# Mutating a minibinder against bacterial GlcG

Target, the GlcG protein: MITRQALKLNWEGTNRILQAAVRKVQEGDIPMSIAIVDEGCHLLGFARTDGGKPHNIRIALAKARAAASNRKPTGKISSTGQPLDDHLAIAIPLAAGTDMYVTFAGGLPIMVDGHCVGGVGVSGGPAEQDLEVAHAGIAALTPERT

Starting binder, 83 residues: SRDSEFELILPDGSRAYAIYRKGVPVLLFNPDDPPKMDRRLEARVIDLFLDRAGRGVDVADIAREIARRLGARLKVLREEESR

Folding the sequences together gives this model.
Amino acid sequence: MITRQALKLNWEGTNRILQAAVRKVQEGDIPMSIAIVDEGCHLLGFARTDGGKPHNIRIALAKARAAASNRKPTGKISSTGQPLDDHLAIAIPLAAGTDMYVTFAGGLPIMVDGHCVGGVGVSGGPAEQDLEVAHAGIAALTPERT
Amino acid sequence: SRDSEFELILPDGSRAYAIYRKGVPVLLFNPDDPPKMDRRLEARVIDLFLDRAGRGVDVADIAREIARRLGARLKVLREEESR
């Protein structure tokens, strides 16, 4: 056996995340940018709500990619879950590419059945509000049954 | 044009879809063949989208400008928002 099957996010999953995330931004007063990538960090989608700052979409993209790549929420942590010292927290984004990596909150991995199928990044507000939007997007993948 | 969906075939052959979701212009890519744009093309697509999204510009005008500026082919797919 020289191959394996892989779980991948599809159009329905991508659209559910994006719609729910945009709706969550609209329920608040802070304009935000949302990026979605697949497990290989390839672009699946963007949104920028009215009034969002241009640099926030690039930050959202880096958050999505870092989360997908690490399979962990973005933060000041290594890929193995250990705290980063300050020099590494700065050096890793510079080495990996500033479009691939951030070391602060706002990115979440998209986990389905124990597999990482992508990442969501949100930027524009305080970390708690960015994360509420990202969580709302991911929560849409599990439809309400009752 | 709230119901419109546009396909852009970018110079590298990547396909992007410009559409509204919840009244917000969004750019989507095919998850079964996601774009592998080089960083320069990606930056141009993002910049052209960002210059107009969030400023009240209609998604049709966003799609036309991306097509004009990048030489992408533009295809009108439908007048509906839903899939």

The site centres on a target strand, L44 to T49, which pairs with the binder's third strand. On one side lies a target helix bearing W11, L18 and V22; on the other, target L43, F46, I57 and R58 form a largely nonpolar surface with a charged rim. All structures and binding changes here are computed, not measured.

Target residues are labelled as such; all others, including every mutation, belong to the binder. Each round is made from and compared with the current lead, initially the starting binder.

## The paired strand and the turn after it

Round 1. P31 rests against target N10 and W11, and E42 forms a salt bridge with target R65. What do P31->Y and E42->K do?

Prediction: Predicted affinity falls sharply. The pose shifts, Y31 moves to target L44, and K42 trades the salt bridge for a hydrogen bond to the target L43 backbone. Both the added bulk and the charge reversal may contribute.

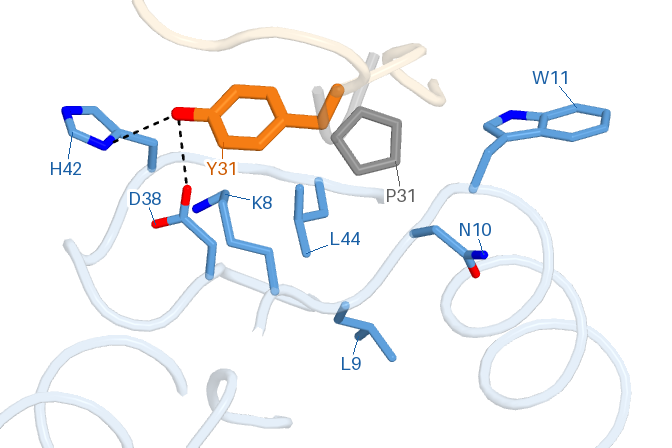
P31->Y near target N10, W11 and L44, with the old side chain gray, the new one orange and target residues blue. Throughout, dashed lines are the polar contacts of just the one model drawn; the discussion ignores those that don't recur across predictions.

Round 2. L27 lies against target F46 and bonds to its backbone. What if L27->F accompanies P31->F and E42->W?

Prediction: Predicted affinity is far lower. In a shifted pose, F27 keeps only the backbone bond, F31 leaves target W11 for L44, and W42 finds no steady partner. These rings may be too large for the original fit.

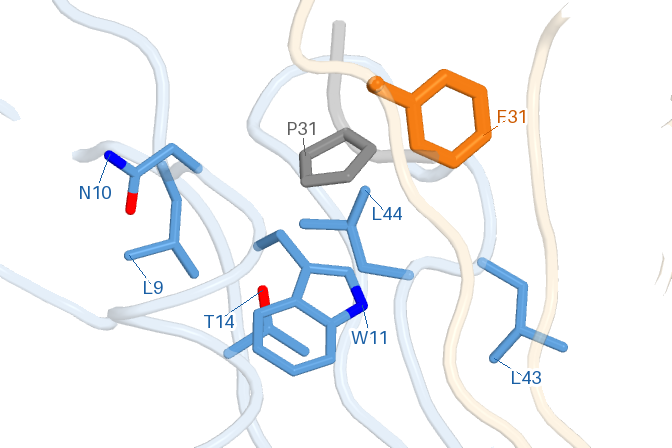
P31->F near target N10, W11 and L44.

Round 3. F29 touches target L43, L44 and F46, while N30 hydrogen-bonds to target W11. How do F29->H and N30->L fare?

Prediction: Predicted affinity falls steeply. The binder shifts, H29 retains only its backbone bond to target L44, and L30 touches target W11 without bonding. Either the lost packing or the lost hydrogen bond could be responsible.

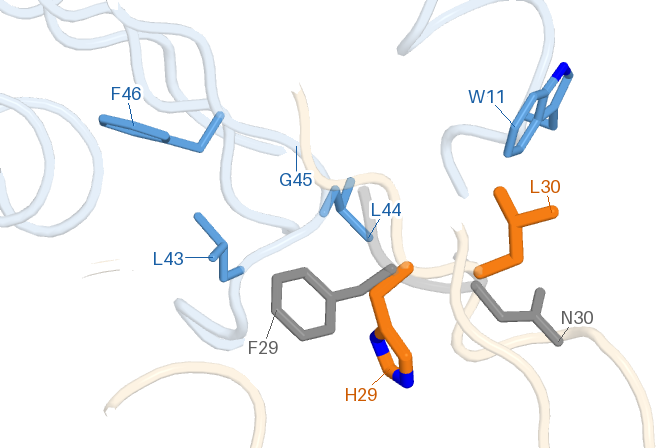
F29->H and N30->L beside target W11, L43, L44 and F46.

Round 4. K36 leans on target H42. What follows from K36->M with F29->Y and N30->G?

Prediction: Again, predicted affinity is much lower. Y29 loses target F46, while G30 and M36 only graze target W11 and H42, respectively. Replacing N30 is a suspect shared with round 3, though never tested alone.

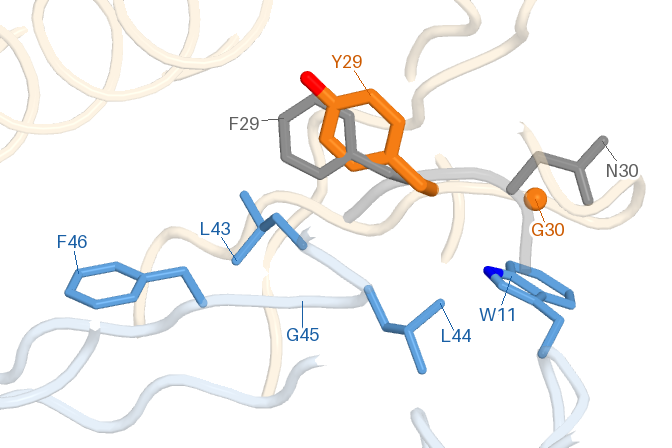
F29->Y and N30->G beside target W11, L43, L44 and F46.

## The loop beside the target helix

Round 5. K22 touches target V22 and bonds through its backbone to target Q26, but sits near positively charged target R23. P34 touches target H42. What do K22->N and P34->E do?

Prediction: Predicted affinity rises, and both mutations enter the current lead. N22 keeps the bond to target Q26 and adds one to the target Q19 backbone, while E34 has no steady contact. The new bond and relief of charge repulsion are plausible causes.

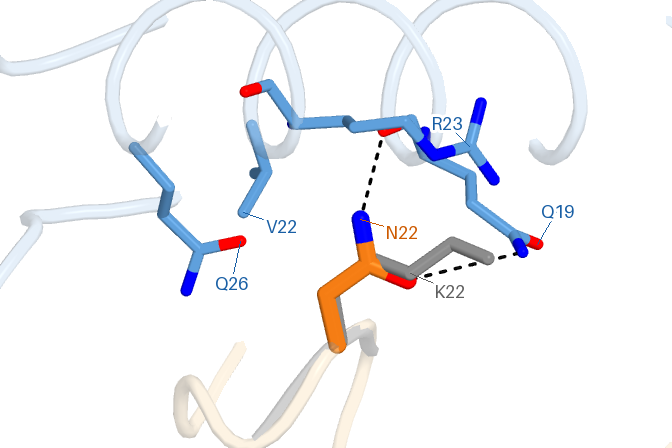
K22->N among target Q19, V22, R23 and Q26.

Round 6. N22 now bonds to target Q19 and Q26, and E42 meets target L43 and R65. What about N22->K with E42->A?

Prediction: Predicted affinity falls a long way. K22 loses both bonds and again lies near target R23, while A42 loses the salt bridge and only brushes target L43. Electrostatics probably worsen at both positions.

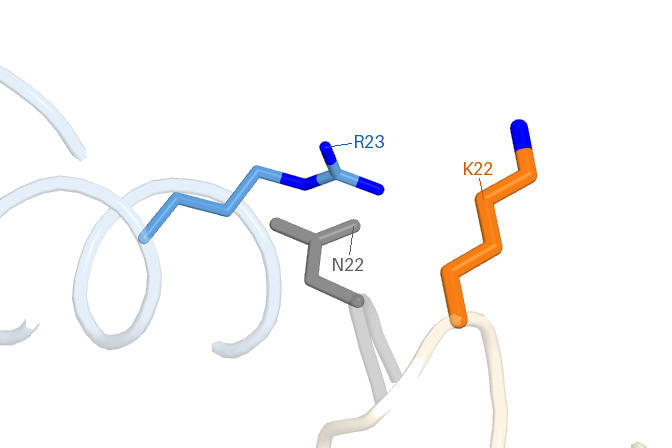
N22->K near target R23, with the old binder laid onto the new pose.

Round 7. N22 has the same partners, and F29 contacts target L43 and L44. How do N22->Y and F29->V compare?

Prediction: Predicted affinity is about unchanged, so neither is kept. Y22 lies across target Q19, V22 and R23, and V29 preserves the phenylalanine's contacts. Position 29 apparently can do without a ring.

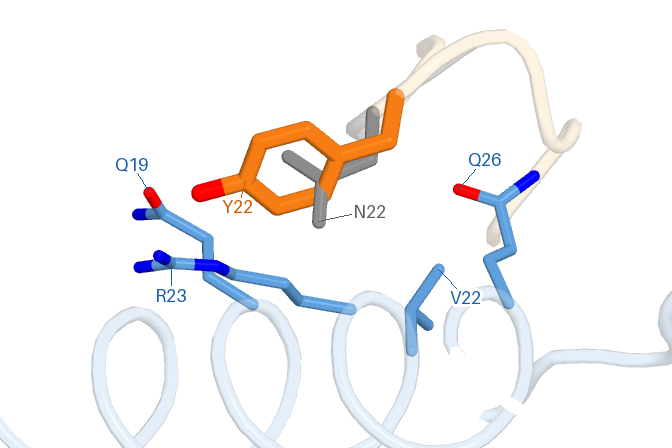
N22->Y among target Q19, V22, R23 and Q26.

## The second helix and its neighbours

Round 8. I19 grazes target N15, and F49 has no steady target contact. What happens with I19->N and F49->S?

Prediction: Predicted affinity is lower. Neither new residue holds a target contact, so the interface explains little. Replacing two hydrophobic side chains with polar ones may loosen the binder's own fold.

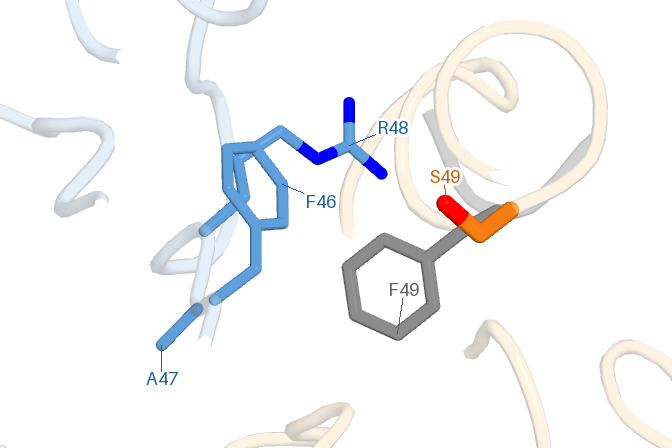
F49->S near target F46, A47 and R48.

Round 9. I46 sits against target L43 and F46, while A53 has no steady partner. What do I46->T and A53->V do?

Prediction: Predicted affinity rises sharply, making this the current lead. T46 keeps target L43, and V53 meets target R48 through packing and a backbone hydrogen bond. The pose shifts: P25 pairs with the target R48 backbone and F49 reaches target F46, although N22 loses its bonds. Redistributing bulk along the helix may seat it better, but neither mutation is isolated.

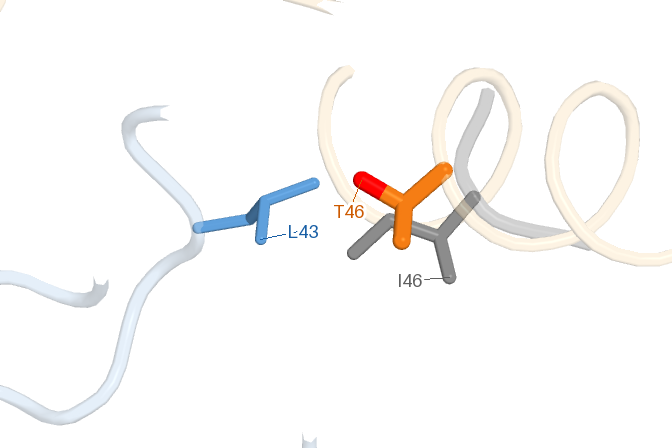
I46->T beside target L43, with the old binder laid onto the new pose.

Round 10. F29 touches target L43, D47 forms a salt bridge with target R58, and L50 nestles among target F46, I57 and R58. How do F29->Y, D47->I and L50->V fare?

Prediction: Predicted affinity is far lower. The variant cannot be placed reliably, so its contacts are unknown. Removing the acid while shortening the leucine plausibly unseats the helix.

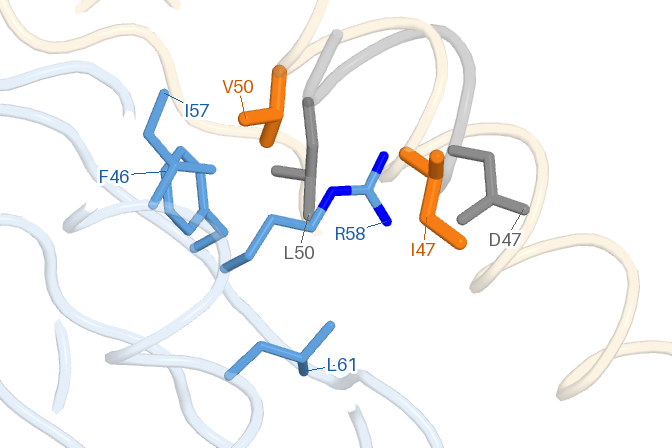
L50->V and D47->I near target F46, I57 and R58, with the variant laid onto the earlier design's pose.

Round 11. G23 skims target R48 and D50, while R39 pairs with target D38 and touches target H42. What follows from G23->N and R39->S?

Prediction: Predicted affinity holds roughly level, and the current lead stays. N23 has no steady contact and S39 only brushes target H42, suggesting that this salt bridge is dispensable.

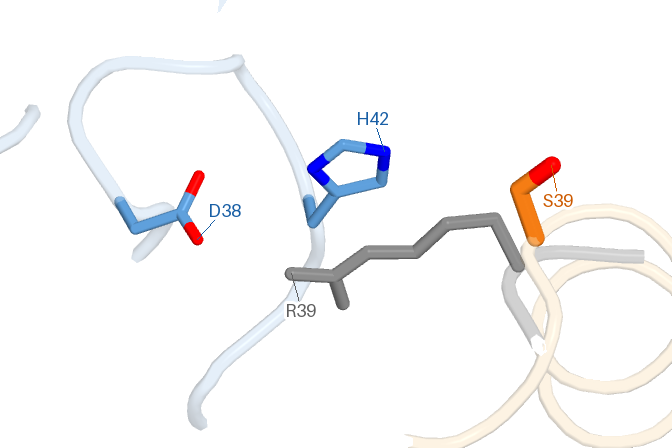
R39->S near target D38 and H42.

Round 12. L27 now touches target L43, E34 forms a salt bridge with target K8, and E42 grazes target H42 and L43. What about L27->F, E34->D and E42->N?

Prediction: There is a large fall in predicted affinity. F27 keeps only its backbone bond, D34 loses target K8, and N42 remains peripheral. As in round 2, phenylalanine may fit poorly at 27, though it is never the only mutation.

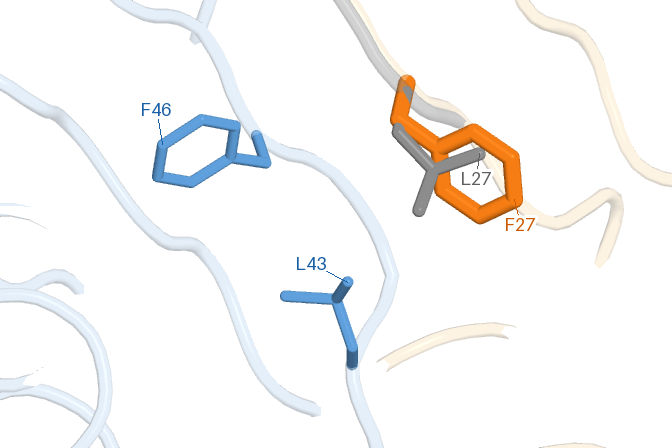
L27->F beside target L43 and F46.

## The central strand and its two flanks

Round 13. P25 pairs with the target R48 backbone, V26 touches target A47, and E42 still grazes target H42 and L43. What do P25->A, V26->T and E42->Q do?

Prediction: Predicted affinity is higher, and all three join the current lead. A25 keeps the pairing, T26 makes only light contact, and Q42 bonds to the target L43 backbone. Y20 also gains a bond to target D50. Alanine generally suits a strand better than proline and may help, as may the new bonds.

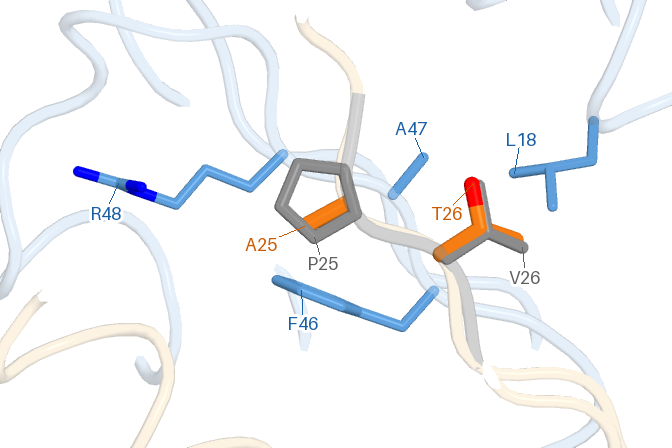
P25->A and V26->T near target L18, F46, A47 and R48.

Round 14. T26 skims target L18, F46 and A47, and P31 fits against target N10, W11 and L44. How do T26->A and P31->A compare?

Prediction: Predicted affinity hardly moves, and neither is kept. A26 touches target A47 and A31 retains target N10. Position 31 seems to accept a small replacement more readily than an aromatic one.

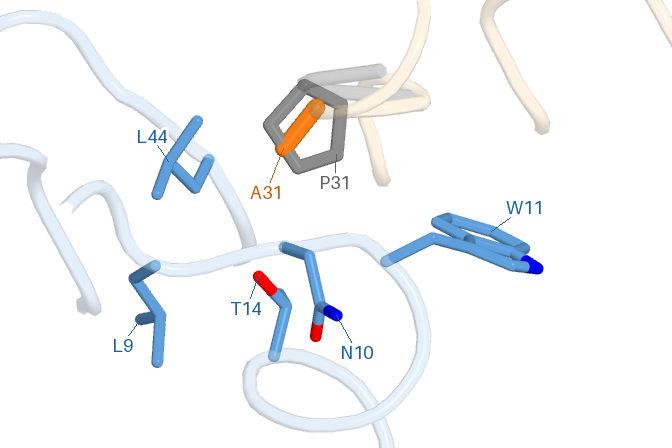
P31->A near target N10, W11 and L44.

Round 15. Y17 touches target W11, E34 lies near target K8 and E39, and L50 contacts target F46, I57 and R58. What happens with Y17->H, E34->F and L50->F?

Prediction: Predicted affinity is much the same, leaving the current lead in place. H17 keeps target W11, F34 meets target D38, H42 and L44, and F50 adds target L43 and L61. The extra packing may merely offset lost polar contacts.

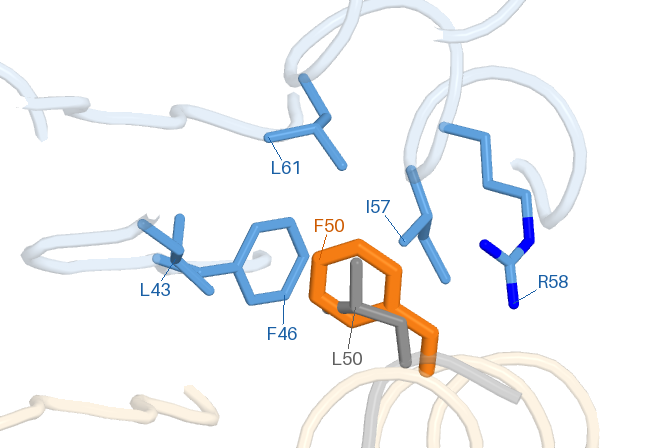
L50->F among target L43, F46, I57, R58 and L61.

Round 16. V24 rests on target V22, F29 on target L43, and P31 on target N10, W11 and L44. What do V24->D, F29->L and P31->F do?

Prediction: Predicted affinity falls. D24 bonds to target Q26 and the target D50 backbone, and L29 and F31 both settle on target L44. Positions 17 and 31 lose target W11, which may outweigh the new bonds.

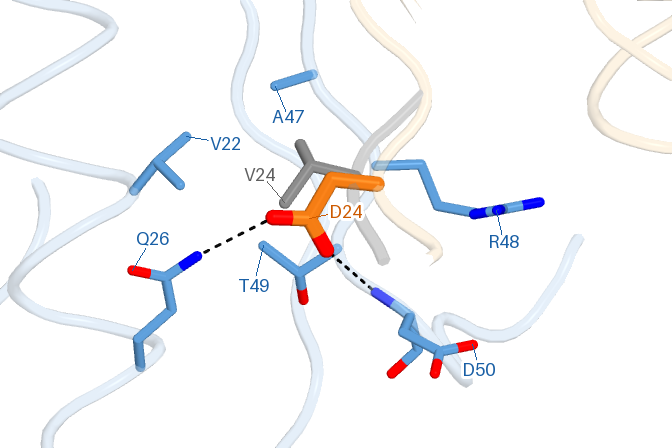
V24->D near target V22, Q26, T49 and D50.

Round 17. D32 bonds to the target W11 backbone, E34 pairs with target K8, and L50 contacts target F46, I57 and R58. How do D32->S, E34->Y and L50->K fare?

Prediction: Predicted affinity is lower. S32 loses its bond, Y34 turns to target L43 and L44, and K50 packs against target I57 alone. Placing a positive charge beside target R58 is a likely cost.

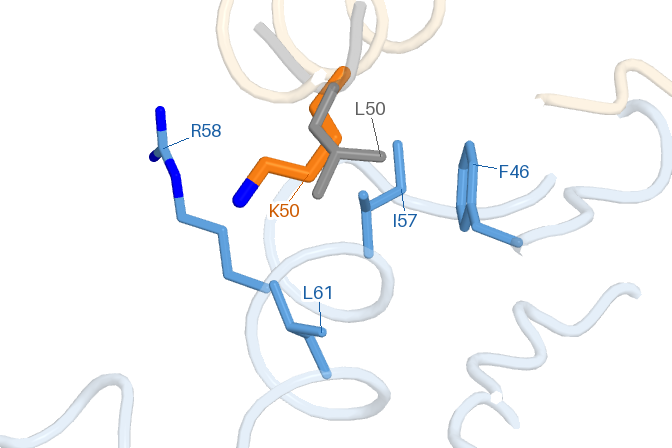
L50->K near target F46, I57, R58 and L61.

Round 18. T26 makes light contact around target A47, and L28 spans target W11 and L18. What follows from T26->I and L28->V?

Prediction: Predicted affinity stays about level, and neither is carried forward. I26 meets target A47, while V28 keeps target W11 but loses target L18. The effects may be small, or may cancel.

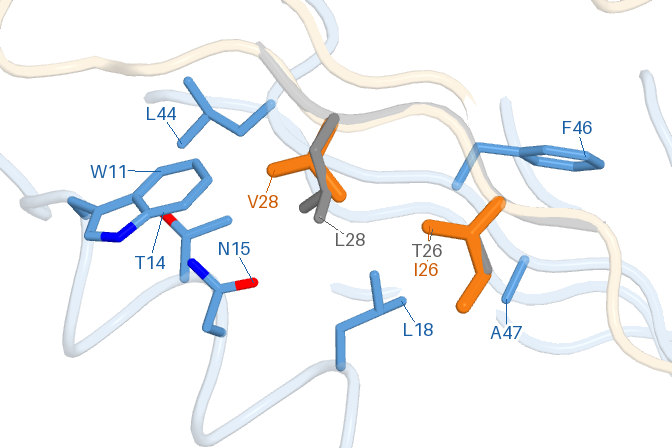
L28->V and T26->I near target W11, L18 and A47.

Round 19. V24 touches target V22, L28 target W11 and L18, and P31 target N10, W11 and L44. What about V24->F, L28->F and P31->Y?

Prediction: Predicted affinity falls. F24 adds target V25, Q26 and T49, but F28 leaves target W11 for T14 and N15, and Y31 has no steady contact. Broader packing elsewhere apparently does not replace the fit around target W11.

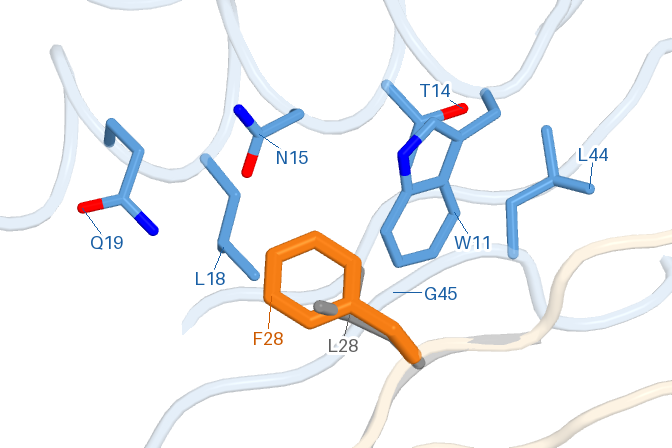
L28->F near target W11, T14, N15 and L18.

## The whole interface

The best design comes from round 13, with predicted affinity far higher than the starting binder's. It carries K22->N, P25->A, V26->T, P34->E, E42->Q, I46->T and A53->V.

Its sequence: SRDSEFELILPDGSRAYAIYRNGVATLLFNPDDEPKMDRRLQARVTDLFLDRVGRGVDVADIAREIARRLGARLKVLREEESR

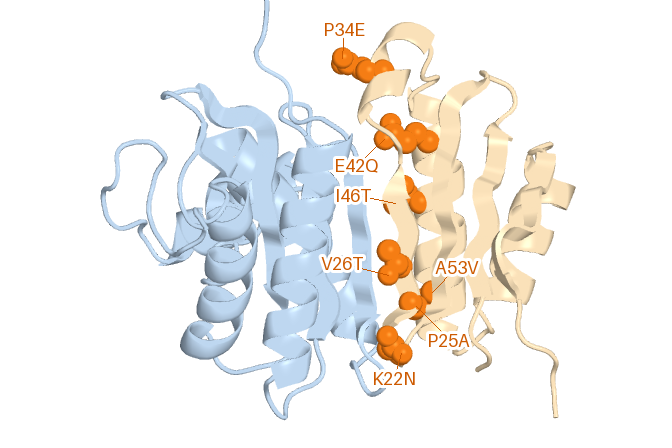
The final complex, with the target pale blue, the binder pale orange and side chains that differ from the start as orange spheres.

Because mutations always come in groups, the preferences of single positions are inferences. The predictions favor a strand whose backbone at 25, 27 and 29 pairs with target R48, F46 and L44, with leucine at 27 and a nonpolar side chain such as phenylalanine or valine at 29. Around target W11, they favor a compact fit: an aliphatic residue at 28, asparagine at 30, and proline or alanine at 31.

On the second helix, they favor threonine at 46 together with valine at 53, an acid at 47 facing target R58, and leucine or phenylalanine at 50 against target F46 and I57. Glutamine or glutamate suits 42, and an uncharged residue suits loop position 22, while 26 and 39 appear tolerant.

The predictions disfavor aromatic rings at 27 and 31, lysine next to target R23 or R58, and polar replacements for I19 and F49 together.